Designing a minibinder against phosphoribosyl-ATP pyrophosphatase

A helical surface that mixes exposed hydrocarbon with charged side chains sets a binder two tasks: covering the nonpolar atoms, and finding partners for any charges it takes out of water. This site on phosphoribosyl-ATP pyrophosphatase from Chromobacterium violaceum posed both, with alanines, leucines and a methionine lying among mostly acidic neighbors.

Target sequence: MTPDVLKNIADTLEARREAAPQSSYVASLFHKGEDAILKKVAEEAAETLMASKDKDKLHLVREVADLWFHTMVLLTYHGLRPEDVVMELHRREGISGLDEKASRKPTA

Starting minibinder, 90 residues: SERNTRAMLRVLGYLLQEMAKGRIYVKDRKKQKEMVKKLVDAAFELRRTGNGKRFLEKAAAVFAKYKIPEGEAKVAALKRIPEEAGVSTN

Predicted structure:
């Protein structure tokens, strides 16, 4: 299920990288270039930080989804796919419990 | 340039920290998105042009428009960041 979703998103983003700029939002971003994509990643990160302070959990999910989506656009811009990130995360799970503990984020 | 990129990253870091701590905040979601976009655009323009004075003018205008508390102190903090990275704000 999740791999199919990521594959479909990656395939769609790759197709839009080659598309005319007016054909979609993402095609427009690719035409504008890396800085436009980086701006969107920064914007969605800021929105996520602020949404985390709200009581509206659905809003938080939406802002995080926007952040993930634009990081996938950035990956596609560089000839990478979201699956590459999933495989890196999977690799980290398989290394060791000590390495996992060392890399785990501090709890609040 | 590396200098301008460093200045941009440092001012973005300051802005994100202030947002995460609730010191840059707008209750209305539409106005919040507008404010965030303006601040991020200004930071990227700083990278492109190296113009610290213009960045500070834009940041000050945003803080005033959205009634961000202690806007002048935030602008003063933001002024030191490009200068420490070697980018003029005069």
């Amino acid at each position: 299920m999740t791999p199919d979703v990521l594959k479909n998103i990656a395939d769609t983003l790759e197709a839009r990288r080659e598309a005319a700029p007016q054909s979609s939002y993402v095609a427009s971003l690719f035409h504008k270039g890396e800085d436009a994509i980086l701006k969107k990643v920064a914007e969605e990160a800021a929105e996520t930080l602020m949404a985390s302070k709200d009581k509206d959990k659905l809003h938080l999910v939406r802002e995080v989804a926007d952040l993930w989506f634009h990081t996938m656009v950035l990956l596609t811009y560089h000839g990478l796919r979201p699956e590459d990130v999933v495989m890196e995360l999977h690799r980290r799970e398989g290394i060791s419990g000590l390495d996992e503990k060392a890399s785990r984020k501090p709890t609040a | 340039s590396e200098r301008n990129t460093r200045a941009m990253l440092r001012v973005l870091g300051y802005l994100l920290q202030e947002m995460a701590k609730g010191r840059i905040y707008v209750k209305d979601r539409k106005k919040q998105k507008e404010m965030v976009k303006k601040l991020v655009d200004a930071a990227f323009e700083l990278r492109r042009t190296g113009n610290g004075k213009r960045f500070l003018e834009k940041a000050a205008a945003v803080f005033a428009k959205y009634k961000i508390p202690e806007g002048e102190a935030k602008v003063a903090a933001l002024k030191r960041i490009p200068e420490e990275a070697g980018v003029s704000t005069n």

Each variant was made from the best design so far, called the baseline, and all mutations were in the binder. Structures and binding effects alike were computed, and none was tested experimentally.

The first variant, V36N, changed a second-helix valine that rested against target E43. With V36N, the binder likely ranked alongside the baseline, which was kept. The asparagine lay against target A46 and M50, while binder Q32 lost its hydrogen bond to target E47, so gains and losses may have cancelled.

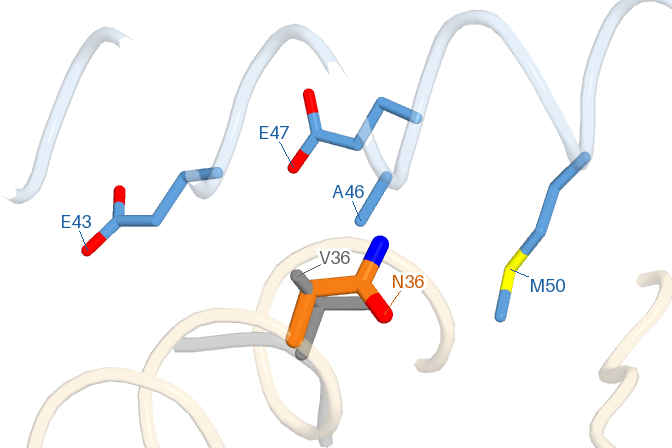
V36N near target E43, A46, E47 and M50, with the old side chain gray, the new one orange and target residues blue. These views use one predicted model apiece and draw its polar contacts as dashes; only those that persist from model to model count as bonds in the text.

D41Q neutralized an aspartate that formed a salt bridge with target K39 but sat near the like charge of E43. Under D41Q, the interface was predicted to become neither stronger nor weaker. The glutamine only grazed K39, and relief from repulsion perhaps offset the lost attraction.

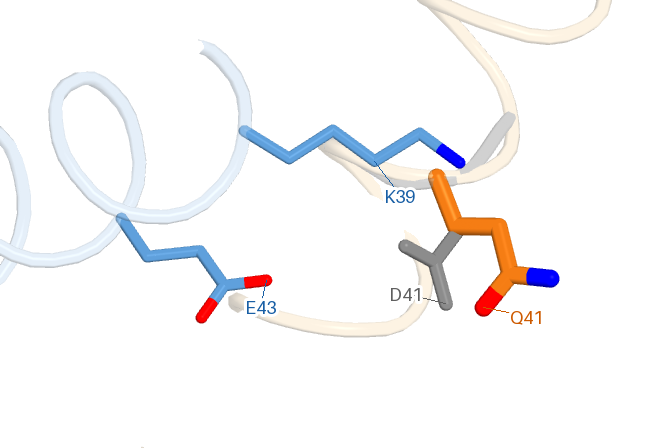
D41Q beside target K39 and E43.

Q32R+K37R replaced a glutamine that hydrogen-bonded to target E47 and touched M50, and a lysine that leaned on target E43. Adding the pair was expected to make binding far weaker. The binder could no longer be placed reliably, so no contacts explained the drop, and neither mutation could be singled out.

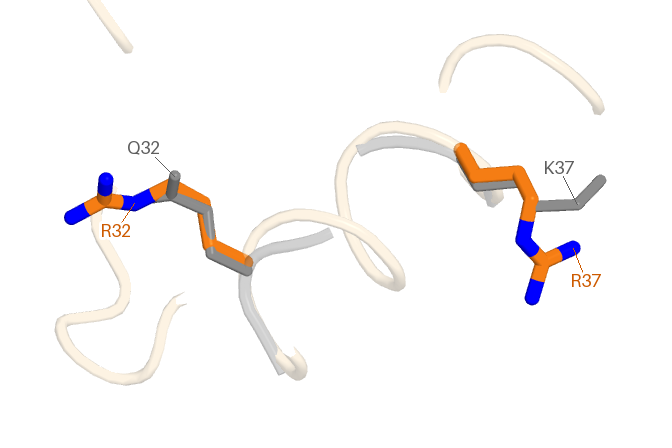
Q32R+K37R, with the old binder laid onto the new pose and no target residue close enough to draw.

L16Y altered a first-helix leucine that covered target A46 and L49. It appeared beneficial to predicted binding and entered the baseline. The tyrosine kept those contacts and hydrogen-bonded to the backbone of target A42. Alanines leave a helix face low and open, and a broad ring plausibly covered it better.

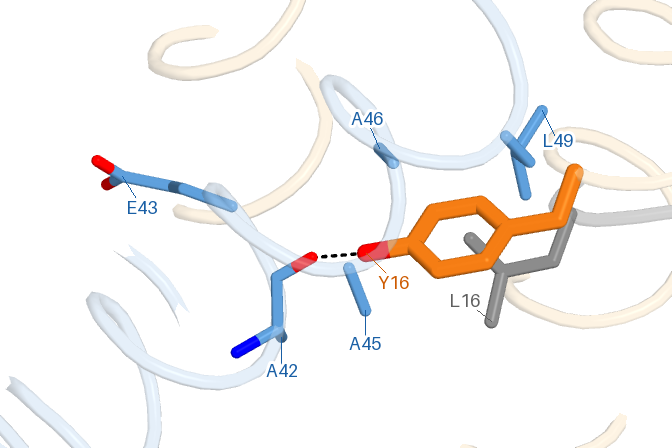
L16Y against target A42, A45, A46 and L49.

Q32Y put a ring where glutamine met target E47 and M50. With Q32Y, the binder likely ranked below the baseline. The tyrosine touched both and hydrogen-bonded to the backbone of target A46, but binder M19 left target M50 and binder K33 lost its salt bridge to target E63. Accommodating the ring may have cost more than it returned.

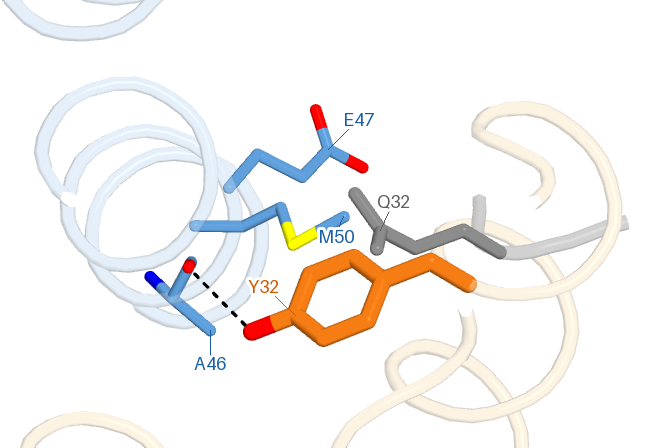
Q32Y among target A46, E47 and M50.

D41E lengthened the acid lying by target K39 and E43. Under D41E, the modeled interface was about as strong as before. The glutamate lost the salt bridge and stayed near E43, which suggested that the bridge had contributed little.

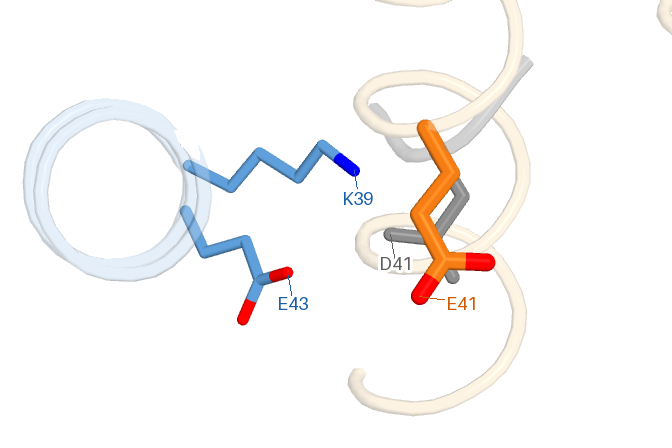
D41E beside target K39 and E43.

A20Y enlarged a first-helix alanine that only brushed target L49 and K53. Adding it was predicted to weaken binding. The tyrosine made just a glancing contact with K53, so its bulk apparently found no useful place.

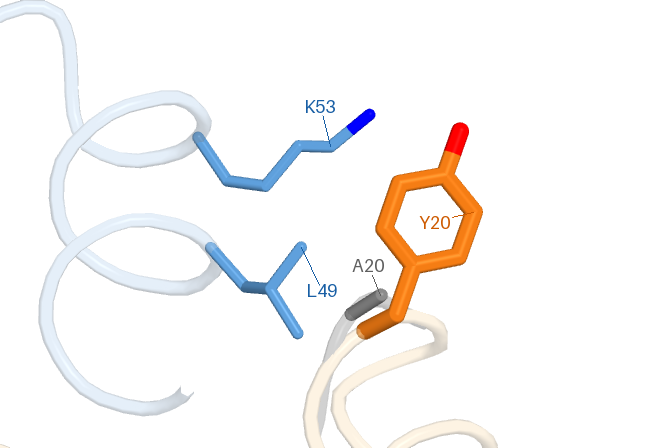
A20Y near target L49 and K53.

Q32R, now alone, again replaced the glutamine at target E47 and M50. It appeared slightly beneficial to modeled binding and joined L16Y in the baseline. The arginine stayed on M50 and traded the E47 hydrogen bond for a salt bridge with target D54, probably a good use of its nonpolar stem and charged tip. This cast suspicion on K37R, or the combination, in the earlier pair, although that variant also lacked L16Y.

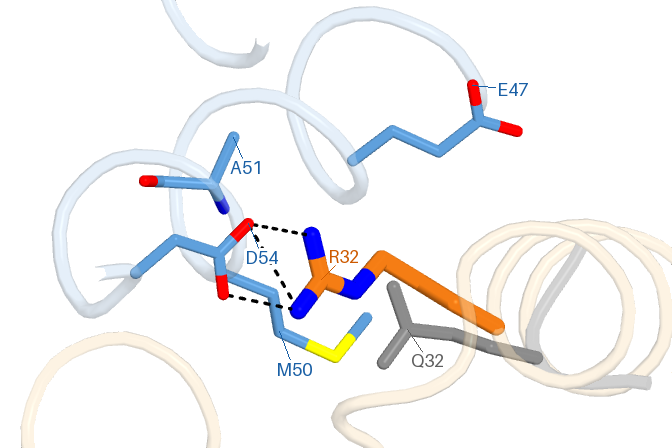
Q32R among target E47, M50, A51 and D54.

Y16M+V40N changed the tyrosine over target A42, A46 and L49 and a valine against target K39 and E43. With both mutations, the binder likely ranked below the baseline. The methionine touched target A45, A46 and L49, and the asparagine hydrogen-bonded to E43 and the K39 backbone. Either losing the ring or partly burying an amide could have been responsible.

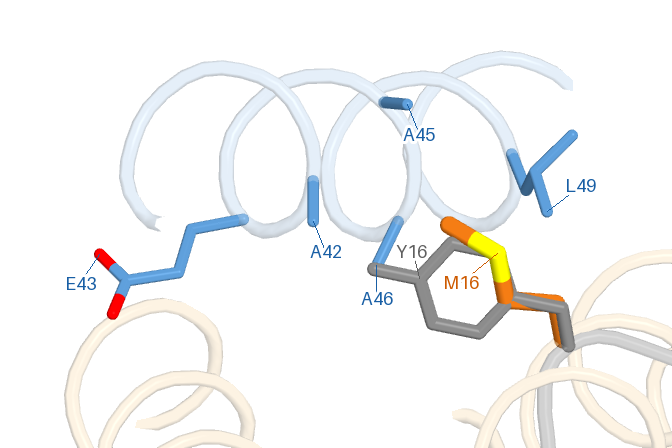
Y16M, from Y16M+V40N, against target A42, A45, A46 and L49.

Y16F removed the hydroxyl from the tyrosine that hydrogen-bonded to the backbone of target A42. Under Y16F, the computed interface became neither stronger nor weaker, and tyrosine stayed. The phenylalanine spread over target A42, A45, A46 and L49, suggesting that the ring mattered more than the hydrogen bond.

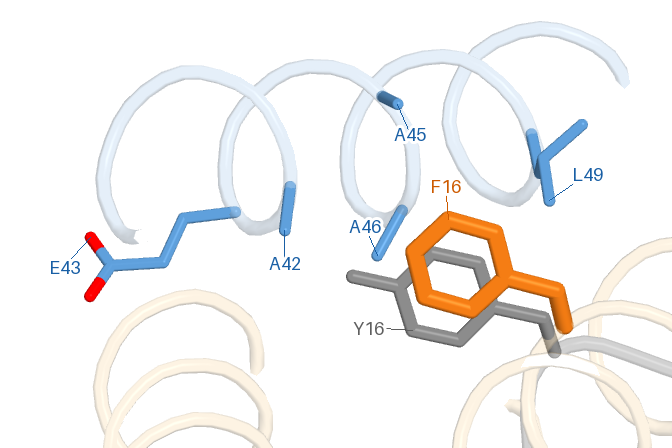
Y16F against target A42, A45, A46 and L49.

R32A+D41R trimmed the arginine on target M50 and D54 and reversed the charge facing target K39 and E43. Adding both was expected to make binding much weaker. Binder R41 paired with E43, but the alanine scarcely reached M50, and binder Y25 came away from target M50 and K53. Lost packing there was a plausible cause, though the charge reversal could not be excluded.

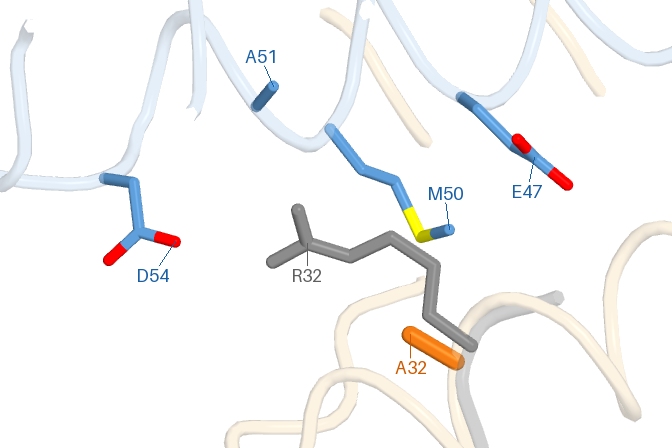
R32A, from R32A+D41R, near target E47, M50, A51 and D54.

A20W replaced the alanine whose backbone by now hydrogen-bonded to target K53. It appeared highly detrimental to predicted binding. The tryptophan lay against K53 without that bond, and binder M19 lost target A46 and L49, as though the large ring had displaced the first helix.

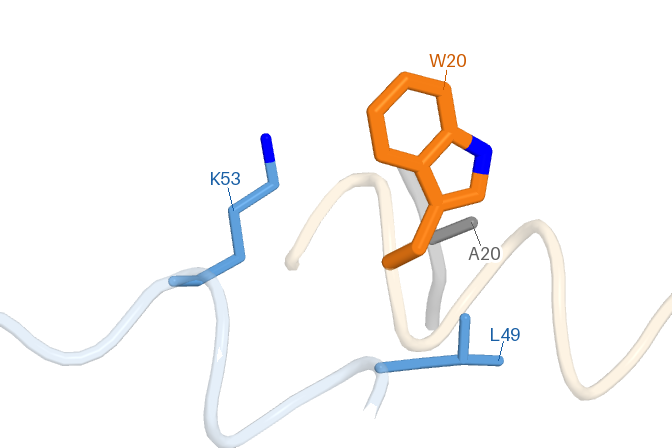
A20W near target L49 and K53.

A20Q put a flexible, polar side chain at the same alanine beside target K53. With A20Q, the binder likely ranked far below the baseline. No dependable bound arrangement emerged to show why, but together with tyrosine and tryptophan it implied that this position needed to stay small.

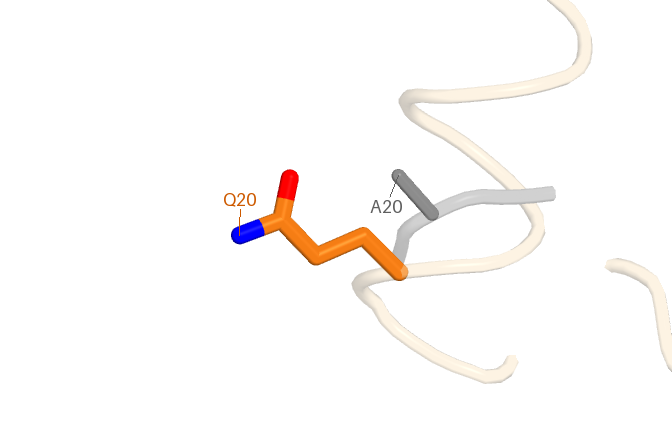
A20Q, with the old binder superposed on the new pose and no target residue near enough to draw.

R32T shortened the arginine that spanned target M50 and D54. Under R32T, the interface was predicted to weaken. The threonine still touched M50, but the salt bridge was gone, as was the packing of binder Y25 against target M50 and K53. Reach and positive charge probably both counted.

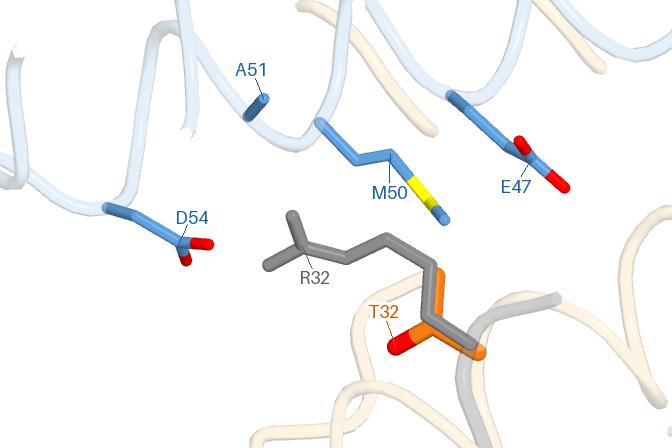
R32T among target E47, M50, A51 and D54.

F44E exchanged a second-helix phenylalanine lying across target L38 and K39 for an acid. Adding it was expected to loosen binding. The glutamate gave up that packing and sat near target D35, presumably adding repulsion to the loss of nonpolar cover.

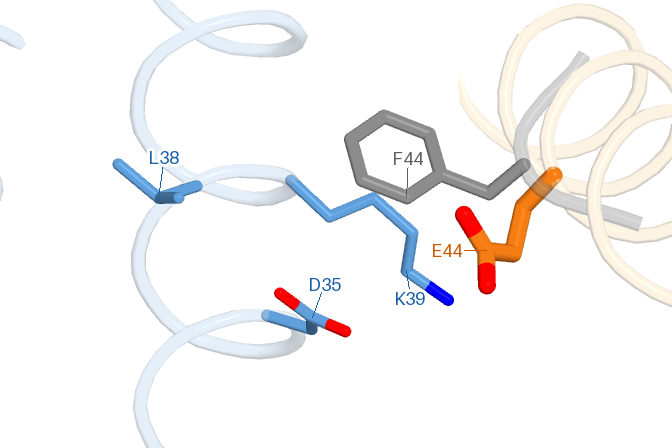
F44E beside target D35, L38 and K39.

Y16F+K74L changed the tyrosine over target A42, A46 and L49 along with a fourth-helix lysine that had no persistent target contact. The pair appeared slightly beneficial to computed binding and was carried forward. The phenylalanine covered the same residues, while the leucine made no lasting contact. Since Y16F alone had been neutral, K74L may have helped indirectly, in a way the contacts did not explain.

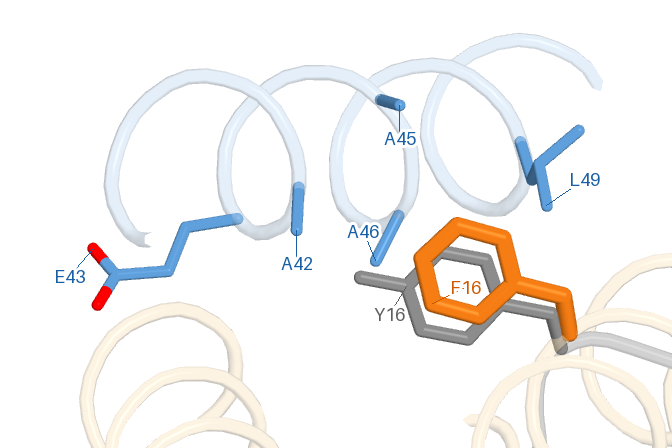
Y16F, from Y16F+K74L, against target A42, A45, A46 and L49.

F16Y returned the hydroxyl to the ring on target A42, A46 and L49. With F16Y, the binder likely ranked level with the baseline, so phenylalanine remained. The hydrogen bond to the A42 backbone came back, and again it seemed dispensable.

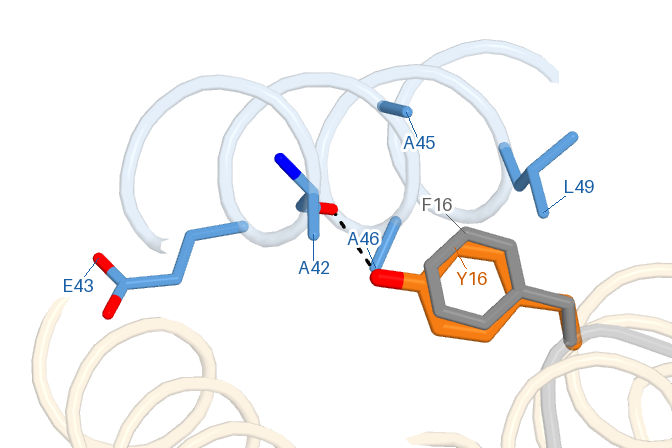
F16Y against target A42, A45, A46 and L49.

K27N changed a loop lysine that only skimmed target D54. Under K27N, the modeled interface became weaker. The asparagine was equally marginal, while binder R29 lost its packing on target H59 and binder K37 left target E43. Longer-range attraction to this acidic surface may have suffered, but the local contacts offered no explanation.

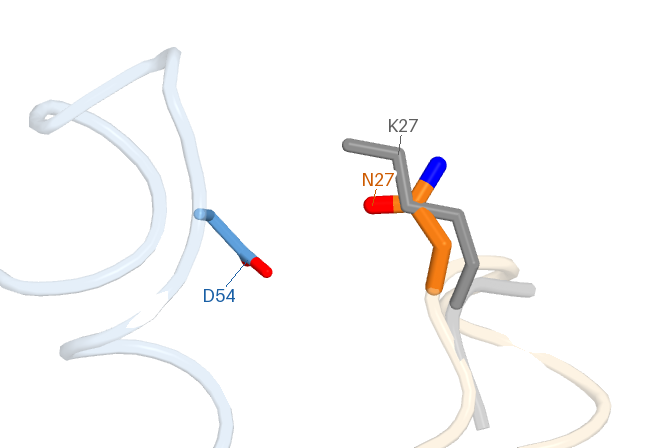
K27N near target D54.

M19W enlarged a first-helix methionine resting on target A46 and M50. Adding it was predicted to make binding no different, and methionine was kept. The tryptophan touched the same residues, so the extra bulk seemed tolerated but unrewarded.

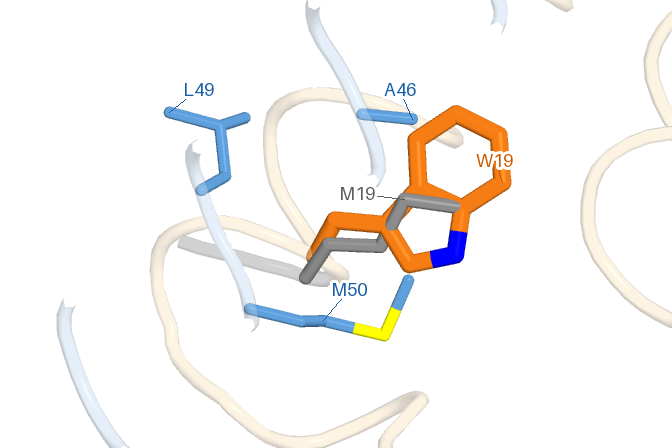
M19W against target A46, L49 and M50.

The best design overall carried L16F+Q32R+K74L. It was predicted to rank far above the starting binder, with moderate confidence in its modeled interface.

Final sequence: SERNTRAMLRVLGYLFQEMAKGRIYVKDRKKRKEMVKKLVDAAFELRRTGNGKRFLEKAAAVFAKYKIPEGEALVAALKRIPEEAGVSTN

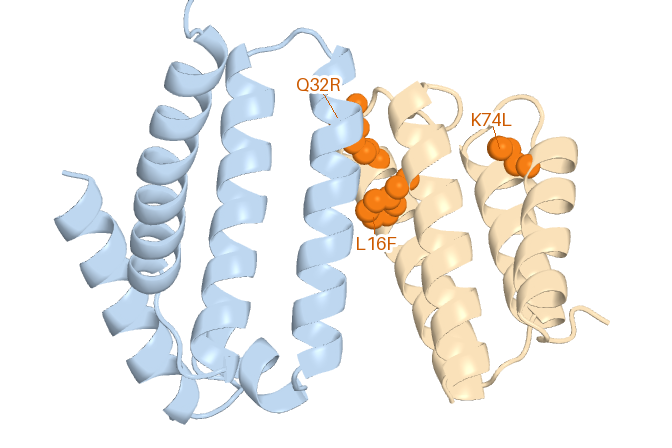
The final complex, with the target pale blue, the binder pale orange and the side chains changed by L16F+Q32R+K74L as orange spheres.

Taken together, the predictions favored nonpolar cover for the middle of the site. That meant an aromatic ring at binder position 16, phenylalanine or tyrosine, over target A42, A46 and L49, with methionine or tryptophan at binder position 19 on target A46 and M50. Binder position 20 did best as alanine, its backbone bonded to target K53, and position 32 as arginine, crossing target M50 to reach D54. Farther along the second helix, binder V40 and F44 covered the stretch from target L38 to E43.

Around this center, the modeled salt bridges joined binder R29 to target D56, binder K33 to target E47 and E63, and binder R47 to target D35, although none of those binder residues was mutated. Binder positions 36 and 41 tolerated the single polar substitutions tried. What the predictions disfavored in the binder was a larger side chain at 20, tyrosine or threonine at 32, an acid at 44, and trading the loop lysine at 27 for asparagine. They gave little reason to sacrifice existing packing for an extra hydrogen bond.